The target is the PLAT domain of mouse arachidonate 12-lipoxygenase, 12R-type. Its site combines exposed aromatic side chains and acidic residues on loops and neighbouring strands. The binder is a 126-residue nanobody (VHH), numbered sequentially rather than by an antibody convention. All structures and effects on binding described here are computed, not measured.

Target sequence: ATYKVKVATGTDFFSGTLDSISLTIVGTQGESHKQRLNHFGRDFATGAVDDYTVQCQQDLGELIIIRLHKEPHSFLAKDPWYCNYVQICAPDCRVYHFPAYQWMDGYETLALREATGK

Starting binder: DVQLVESGGGLVQAGGSLRLSCAASGFTLIDYRMYWGRQAPGKGREWVSGIRAGYDDKAYASSVKGRFTISRDNAKNTLYLQMNNLKPEDTALYYCVKMELGYDDDTGLYEPVYYWGQGTQVTVSS

Predicted structure:
């Protein structure tokens, strides 16, 4: 099953990161493997809305939670990231929203619940 | 103790140049995001430029892009702002700023904490 993922990075100076970001998607029917979000060019630049394709072996059903995993790019200093949101388009074209609007400082995992609009 | 001491300000005619310096002590400058901010008379503070921790990635406000250059000298633990083609609207008190994230136990979130120097005055005459 193919999921289309948008990741929006904050717009203030240095909201972006050079550290690695991986994604786990959790649905009612299962979880994805952790997958590094990587495309041509720079990932997670300040003000960017990056598009990724994430392949899962099975349909995950209704999406509930995602986890963002921040990992070192190199052995240089940690590089904080301000994530605005993640948006996921499921294979059935249903769109799920995962607001963050927060910093990830070190090498950590951030869990985000799917928003209902409330 | 974190200390940020700015210098190099002064009076300059429009079209001129100045180089600001910020001597940092109490921390290793390359490990932190560093900024230049400014406050013009009768206005709020605004960000001018920034430089990323560990790398030479740089950012600039649109009003100064192409005219100002941020840099650092890690051996001297000093941050610089080269200001070229200065305009009267660049007149302001210029601040060196260190940023770090502090953990807020109440929210469970990291929030930015900024350390500001005392500033150095730049005055651009027409």
């Amino acid at each position: 099953a193919t999921y289309k993922v948008k990741v929006a990075t904050g717009t203030d100076f240095f909201s972006g990161t050079l550290d690695s970001i991986s994604l786990t998607i959790v649905g009612t029917q299962g979880e994805s493997h952790k997958q590094r979000l990587n495309h041509f060019g720079r990932d997670f630049a300040t003000g960017a809305v990056d598009d990724y394709t994430v392949q899962c072996q099975q349909d995950l059903g209704e999406l509930i939670i995602i986890r963002l995993h921040k990992e070192p790019h190199s052995f240089l200093a940690k590089d904080p990231w301000y994530c605005n949101y993640v948006q996921i388009c499921a294979p059935d074209c249903r769109v799920y929203h995962f607001p963050a609007y927060q910093w990830m400082d070190g090498y950590e995992t951030l869990a985000l619940r799917e928003a209902t609009g409330k | 103790d974190v200390q940020l001491v700015e210098s190099g300000g002064g009076l300059v005619q429009a079209g001129g140049s100045l180089r600001l310096s910020c001597a940092a002590s109490g921390f290793t400058l390359i490990d932190y995001r560093m900024y230049w901010g400014r406050q013009a008379p009768g206005k709020g503070r605004e960000w001018v430029s920034g430089i990323r921790a560990g790398y030479d990635d740089k950012a600039y406000a649109s009003s100064v892009k192409g005219r100002f250059t941020i840099s650092r000298d890690n051996a001297k633990n000093t941050l610089y702002l080269q200001m070229n083609n200065l305009k009267p609207e660049d007149t302001a008190l210029y601040y060196c700023v260190k940023m770090e994230l502090g953990y807020d136990d109440d929210t469970g979130l990291y929030e930015p904490v900024y350390y500001w120097g005392q500033g150095t005055q730049v005055t651009v005459s027409s």

In the starting model, binder Y35, W47 and A59 gather around target F13, while binder R33 and R52 reach target F14 and D79. The binder's CDR3 lies against target P80, Q102, W103 and D105. Each variant is built on and compared with the baseline, the best design up to that point.

## Variant 1: L109G

Under L109G, interaction with the target is predicted to be disfavoured. Binder L109, in CDR3, rests against target Q102; with glycine, no reliable bound arrangement emerges. Removing the side chain probably forfeits this contact and may loosen the loop. L109 stays.

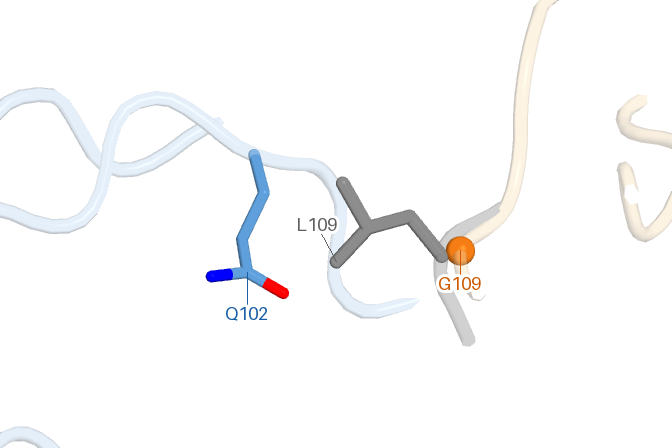
L109G beside target Q102, with the old side chain in gray, the new in orange and target residues in blue. Only one of the repeated predictions is pictured each time, with dashes for its possible hydrogen bonds; only those that persist from model to model count as bonds in the text.

## Variant 2: G50M+D57Q+M99I+L109Y

Predicted binding by G50M+D57Q+M99I+L109Y trails the baseline, and the binder's placement is uncertain. In the baseline's CDR2, G50 grazes target F13 and F14, and D57 forms a salt bridge with target R42. In CDR3, M99 and L109 contact target W103 and Q102, respectively. Methionine may crowd the phenylalanines and glutamine lacks aspartate's charge, but the effects cannot be separated. None is retained.

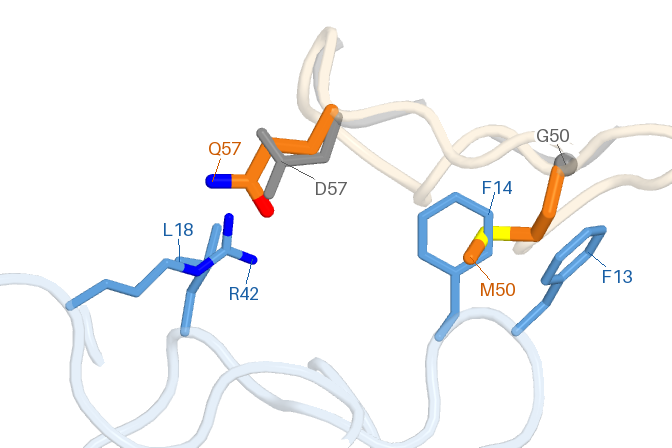
D57Q and G50M laid onto the baseline pose, with target F13, F14, L18 and R42.

## Variant 3: G50S+I51L+R52K+D57N

With G50S+I51L+R52K+D57N, the binder is expected to bind less avidly. These CDR2 mutations alter light contacts with the target's phenylalanines (G50, I51) and salt bridges to target D79 (R52) and R42 (D57). The model settles on no dependable pose, leaving the cause open, and the baseline stands.

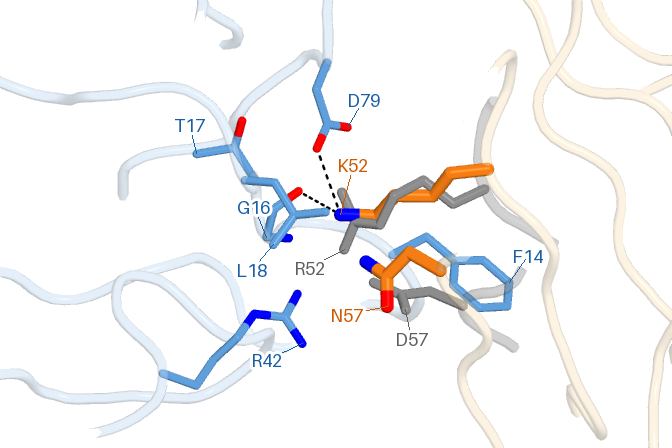
R52K and D57N near target F14, G16, L18, R42 and D79.

## Variant 4: R52K

Under R52K alone, the modelled interaction is favoured. Binder R52 contacts target F14, L18 and D79 and hydrogen-bonds to the G16 backbone, but sits near the like-charged target R42. Lysine keeps the F14 contact and D79 salt bridge without that close approach, plausibly relieving repulsion. Binder Y55 also exchanges its contacts with target L18 and S74 for a hydrogen bond to the A77 backbone. R52K enters the baseline; the loss in variant 3 presumably involves the accompanying mutations.

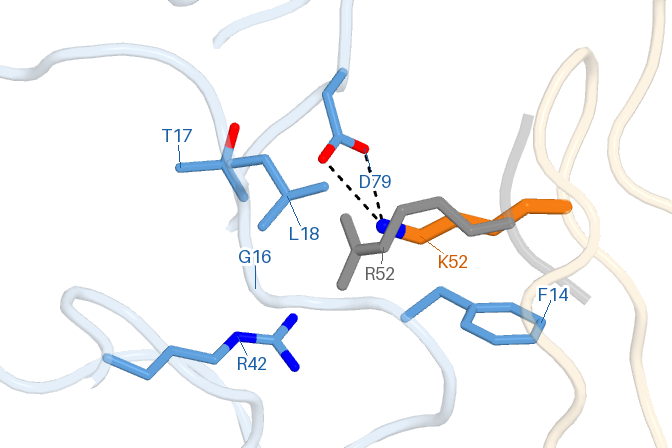
R52K among target F14, G16, L18, R42 and D79.

## Variant 5: Y110W

Computed binding by Y110W resembles that of the baseline. Both aromatic side chains at this CDR3 position lie against target D105, and the larger ring gains no new partner. Y110 is kept.

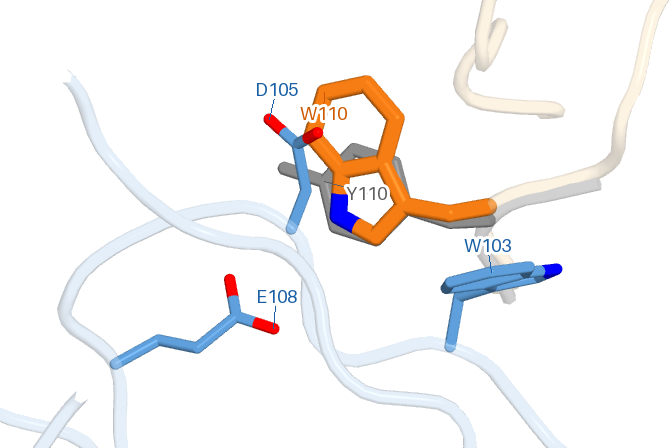
Y110W with target W103, D105 and E108.

## Variant 6: G50L

With G50L, the binder is predicted to bind far less avidly and has no well-defined pose. Binder G50 only brushes target F13 and F14. Although leucine generally suits aromatic neighbours, the likely explanation is that these rings need the space glycine leaves open. The mutation is discarded.

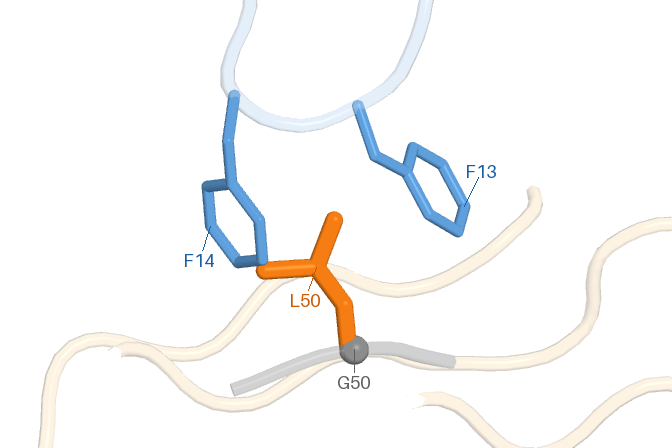
G50L superposed on the baseline pose beside target F13 and F14.

## Variant 7: Y110F

Under Y110F, the predicted interaction is essentially unaffected. Phenylalanine preserves the contact with target D105, suggesting that the binder's tyrosine hydroxyl contributes little. The baseline is unchanged.

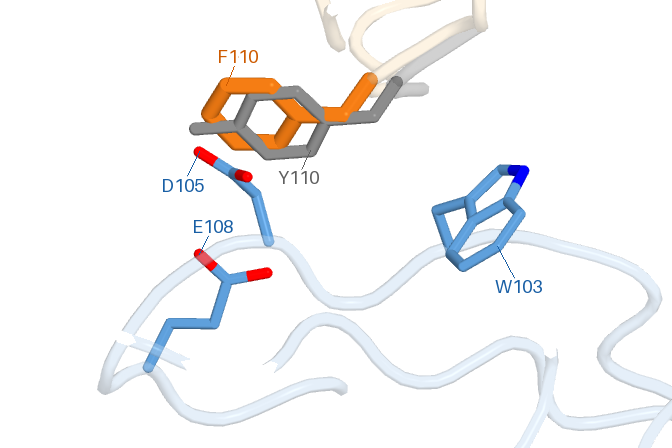
Y110F with target W103, D105 and E108.

## Variant 8: R33V+Y35R+G50S+Y110D

Modelled binding by R33V+Y35R+G50S+Y110D falls far behind the baseline, with no credible placement. The mutations remove R33's polar contacts, replace the Y35 ring that meets target F13 and F14, add bulk at binder position 50, and put an acid where Y110 meets the acidic target D105. Any of these could contribute, and none is carried forward.

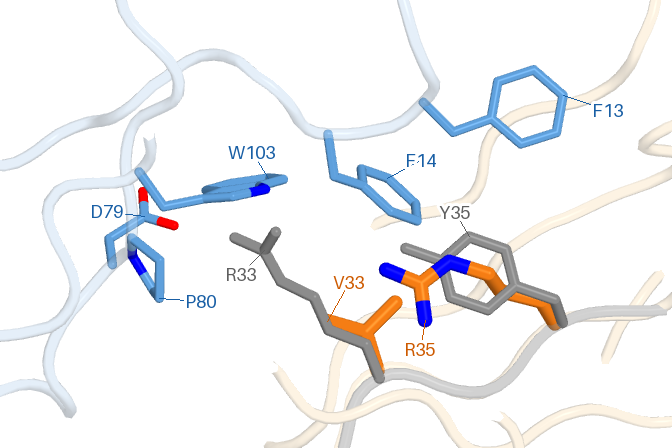
R33V and Y35R laid onto the baseline pose, with target F13, F14, D79, P80 and W103.

## Variant 9: R33V

With R33V alone, the binder is expected to bind less avidly. Binder R33, in CDR1, forms a salt bridge with target D79, hydrogen-bonds to the F14 and P80 backbones, and leans on P80. Valine offers only a nonpolar contact with F14, so arginine's reach, charge and hydrogen-bond donors appear to matter. The loss is smaller than in variant 8, implicating other mutations there too. R33 stays.

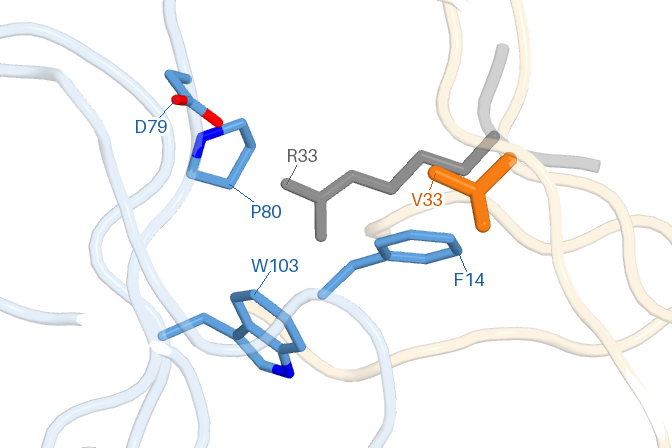
R33V facing target F14, D79, P80 and W103.

## Variant 10: L109R

Under L109R, the computed interaction is favoured. Arginine lies against target Q102, as leucine does, and no new hydrogen bond or salt bridge appears, so the contacts do not explain the gain. A long side chain with a polar tip may simply suit the glutamine's surroundings. L109R joins R52K in the baseline.

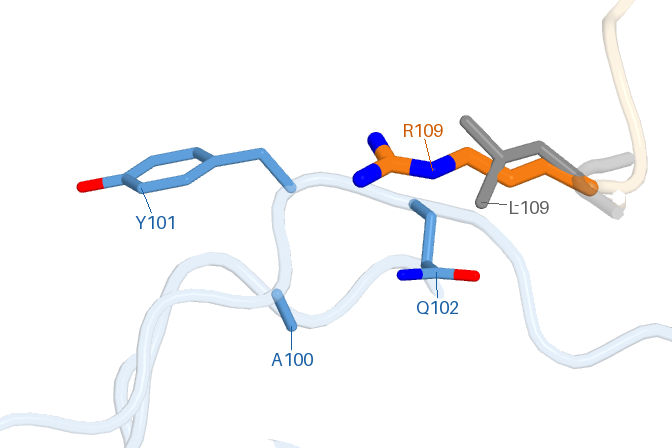
L109R beside target A100, Y101 and Q102.

## Variant 11: K52I

Predicted binding by K52I trails the baseline by a wide margin, and the pose becomes unreliable. Binder K52 contacts target F14 and pairs with D79. Short, branched and uncharged, isoleucine cannot form the salt bridge that both lysine and arginine provide, which probably accounts for the loss. K52 is retained.

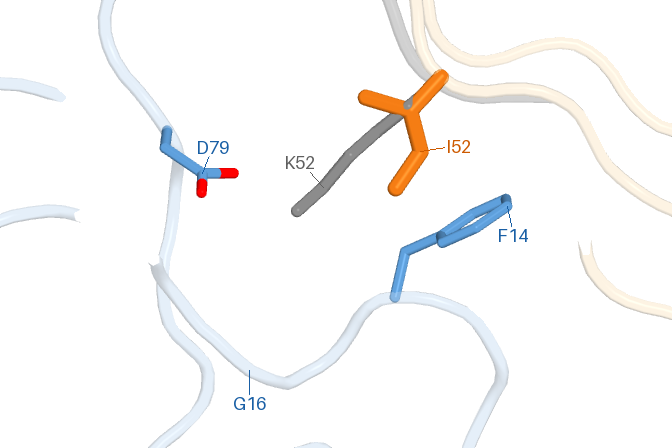
K52I superposed on the baseline pose, with target F14, G16 and D79.

## Variant 12: A53P

With A53P, the binder is expected to bind much as before. Neither residue at this CDR2 position makes steady contact with the target. Binder Y55 loses its hydrogen bond to the target A77 backbone, suggesting that this bond is not decisive. A53 stays.

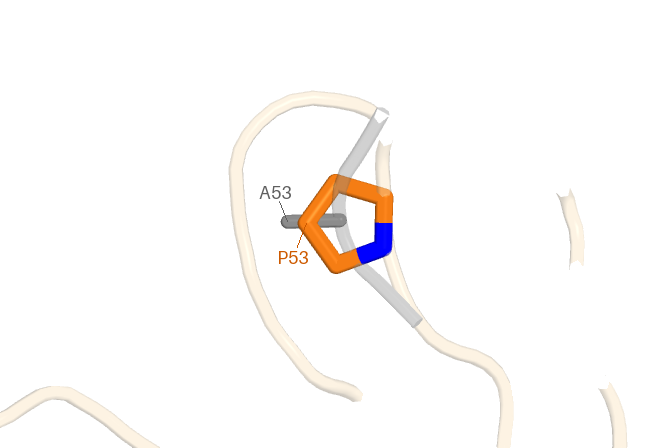
A53P, with no target residue close enough to be drawn.

## Variant 13: I51L

Under I51L, the modelled interaction is about the same. Both isomers only skim target F14, so the position of the branch seems to matter little. The mutation is not adopted here.

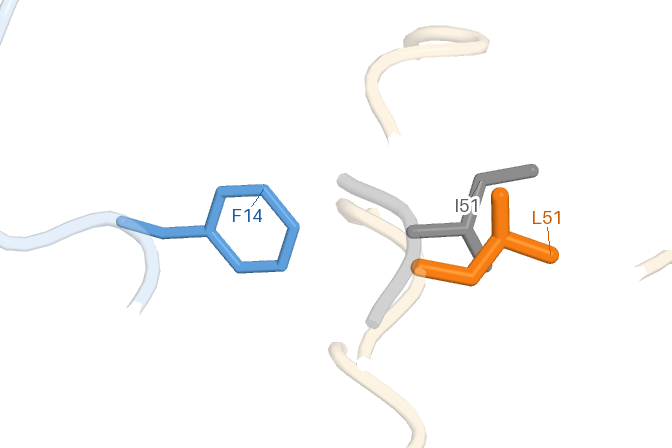
I51L near target F14.

## Variant 14: I51L+D56P+Y110W+V113I

Computed binding by I51L+D56P+Y110W+V113I surpasses the baseline. Binder L51 still skims target F14, while positions 56 (CDR2) and 113 (CDR3) have no steady target contact before or after. Binder W110 keeps the contact with target D105 and now hydrogen-bonds to E108, presumably through its indole NH. Since Y110W and I51L are each neutral alone on earlier baselines, no single mutation can be credited; indirect effects on loop shape are possible. All four are carried forward.

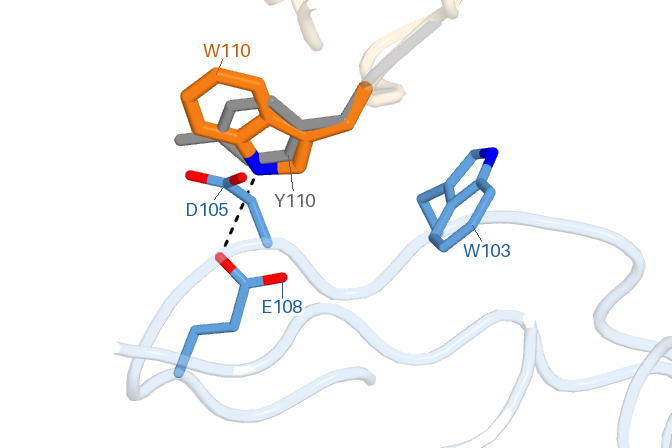
Y110W in the combined variant, with target W103, D105 and E108.

## Variant 15: G50F

With G50F, the binder is predicted to bind far less avidly, and its position on the target is unresolved. An added ring probably collides with target F13 and F14, which glycine only grazes, consistent with G50L. G50 is kept.

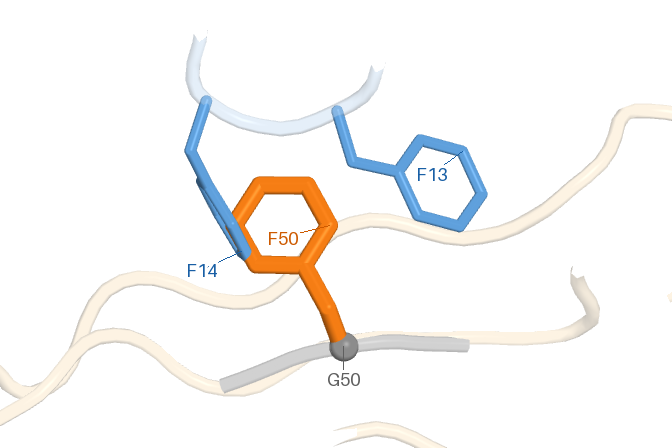
G50F laid onto the baseline pose beside target F13 and F14.

## Overall design

The best design is variant 14, carrying I51L+R52K+D56P+L109R+Y110W+V113I relative to the start. Its predicted binding is far better than the starting binder's, although the modelled interface is only moderately confident.

Final binder: DVQLVESGGGLVQAGGSLRLSCAASGFTLIDYRMYWGRQAPGKGREWVSGLKAGYPDKAYASSVKGRFTISRDNAKNTLYLQMNNLKPEDTALYYCVKMELGYDDDTGRWEPIYYWGQGTQVTVSS

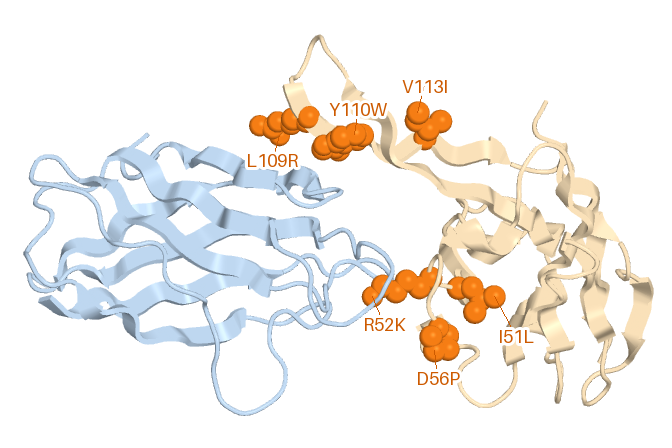
The final complex, with the target in pale blue, the binder in pale orange and side chains that differ from the start as orange spheres.

## What the target wants

The predictions favour positive side chains at binder positions 33 and 52, both paired with target D79. Arginine at 33 also reaches the target backbone, while lysine at 52 appears to avoid repulsion from target R42. Branched hydrophobic replacements are disfavoured at both.

Target F13 and F14 are cradled by binder Y35, W47 and A59, with glycine preferred at 50. Every variant that enlarges this residue fares worse, and leucine or phenylalanine alone is especially costly.

In CDR3, binder M99 and L101 provide nonpolar cover for target W103, although neither is tested alone. Beside target Q102, the predictions favour arginine at 109 over leucine, and leucine over glycine. Position 110 accepts tyrosine, phenylalanine or tryptophan against target D105, with tryptophan reaching E108 in the best design.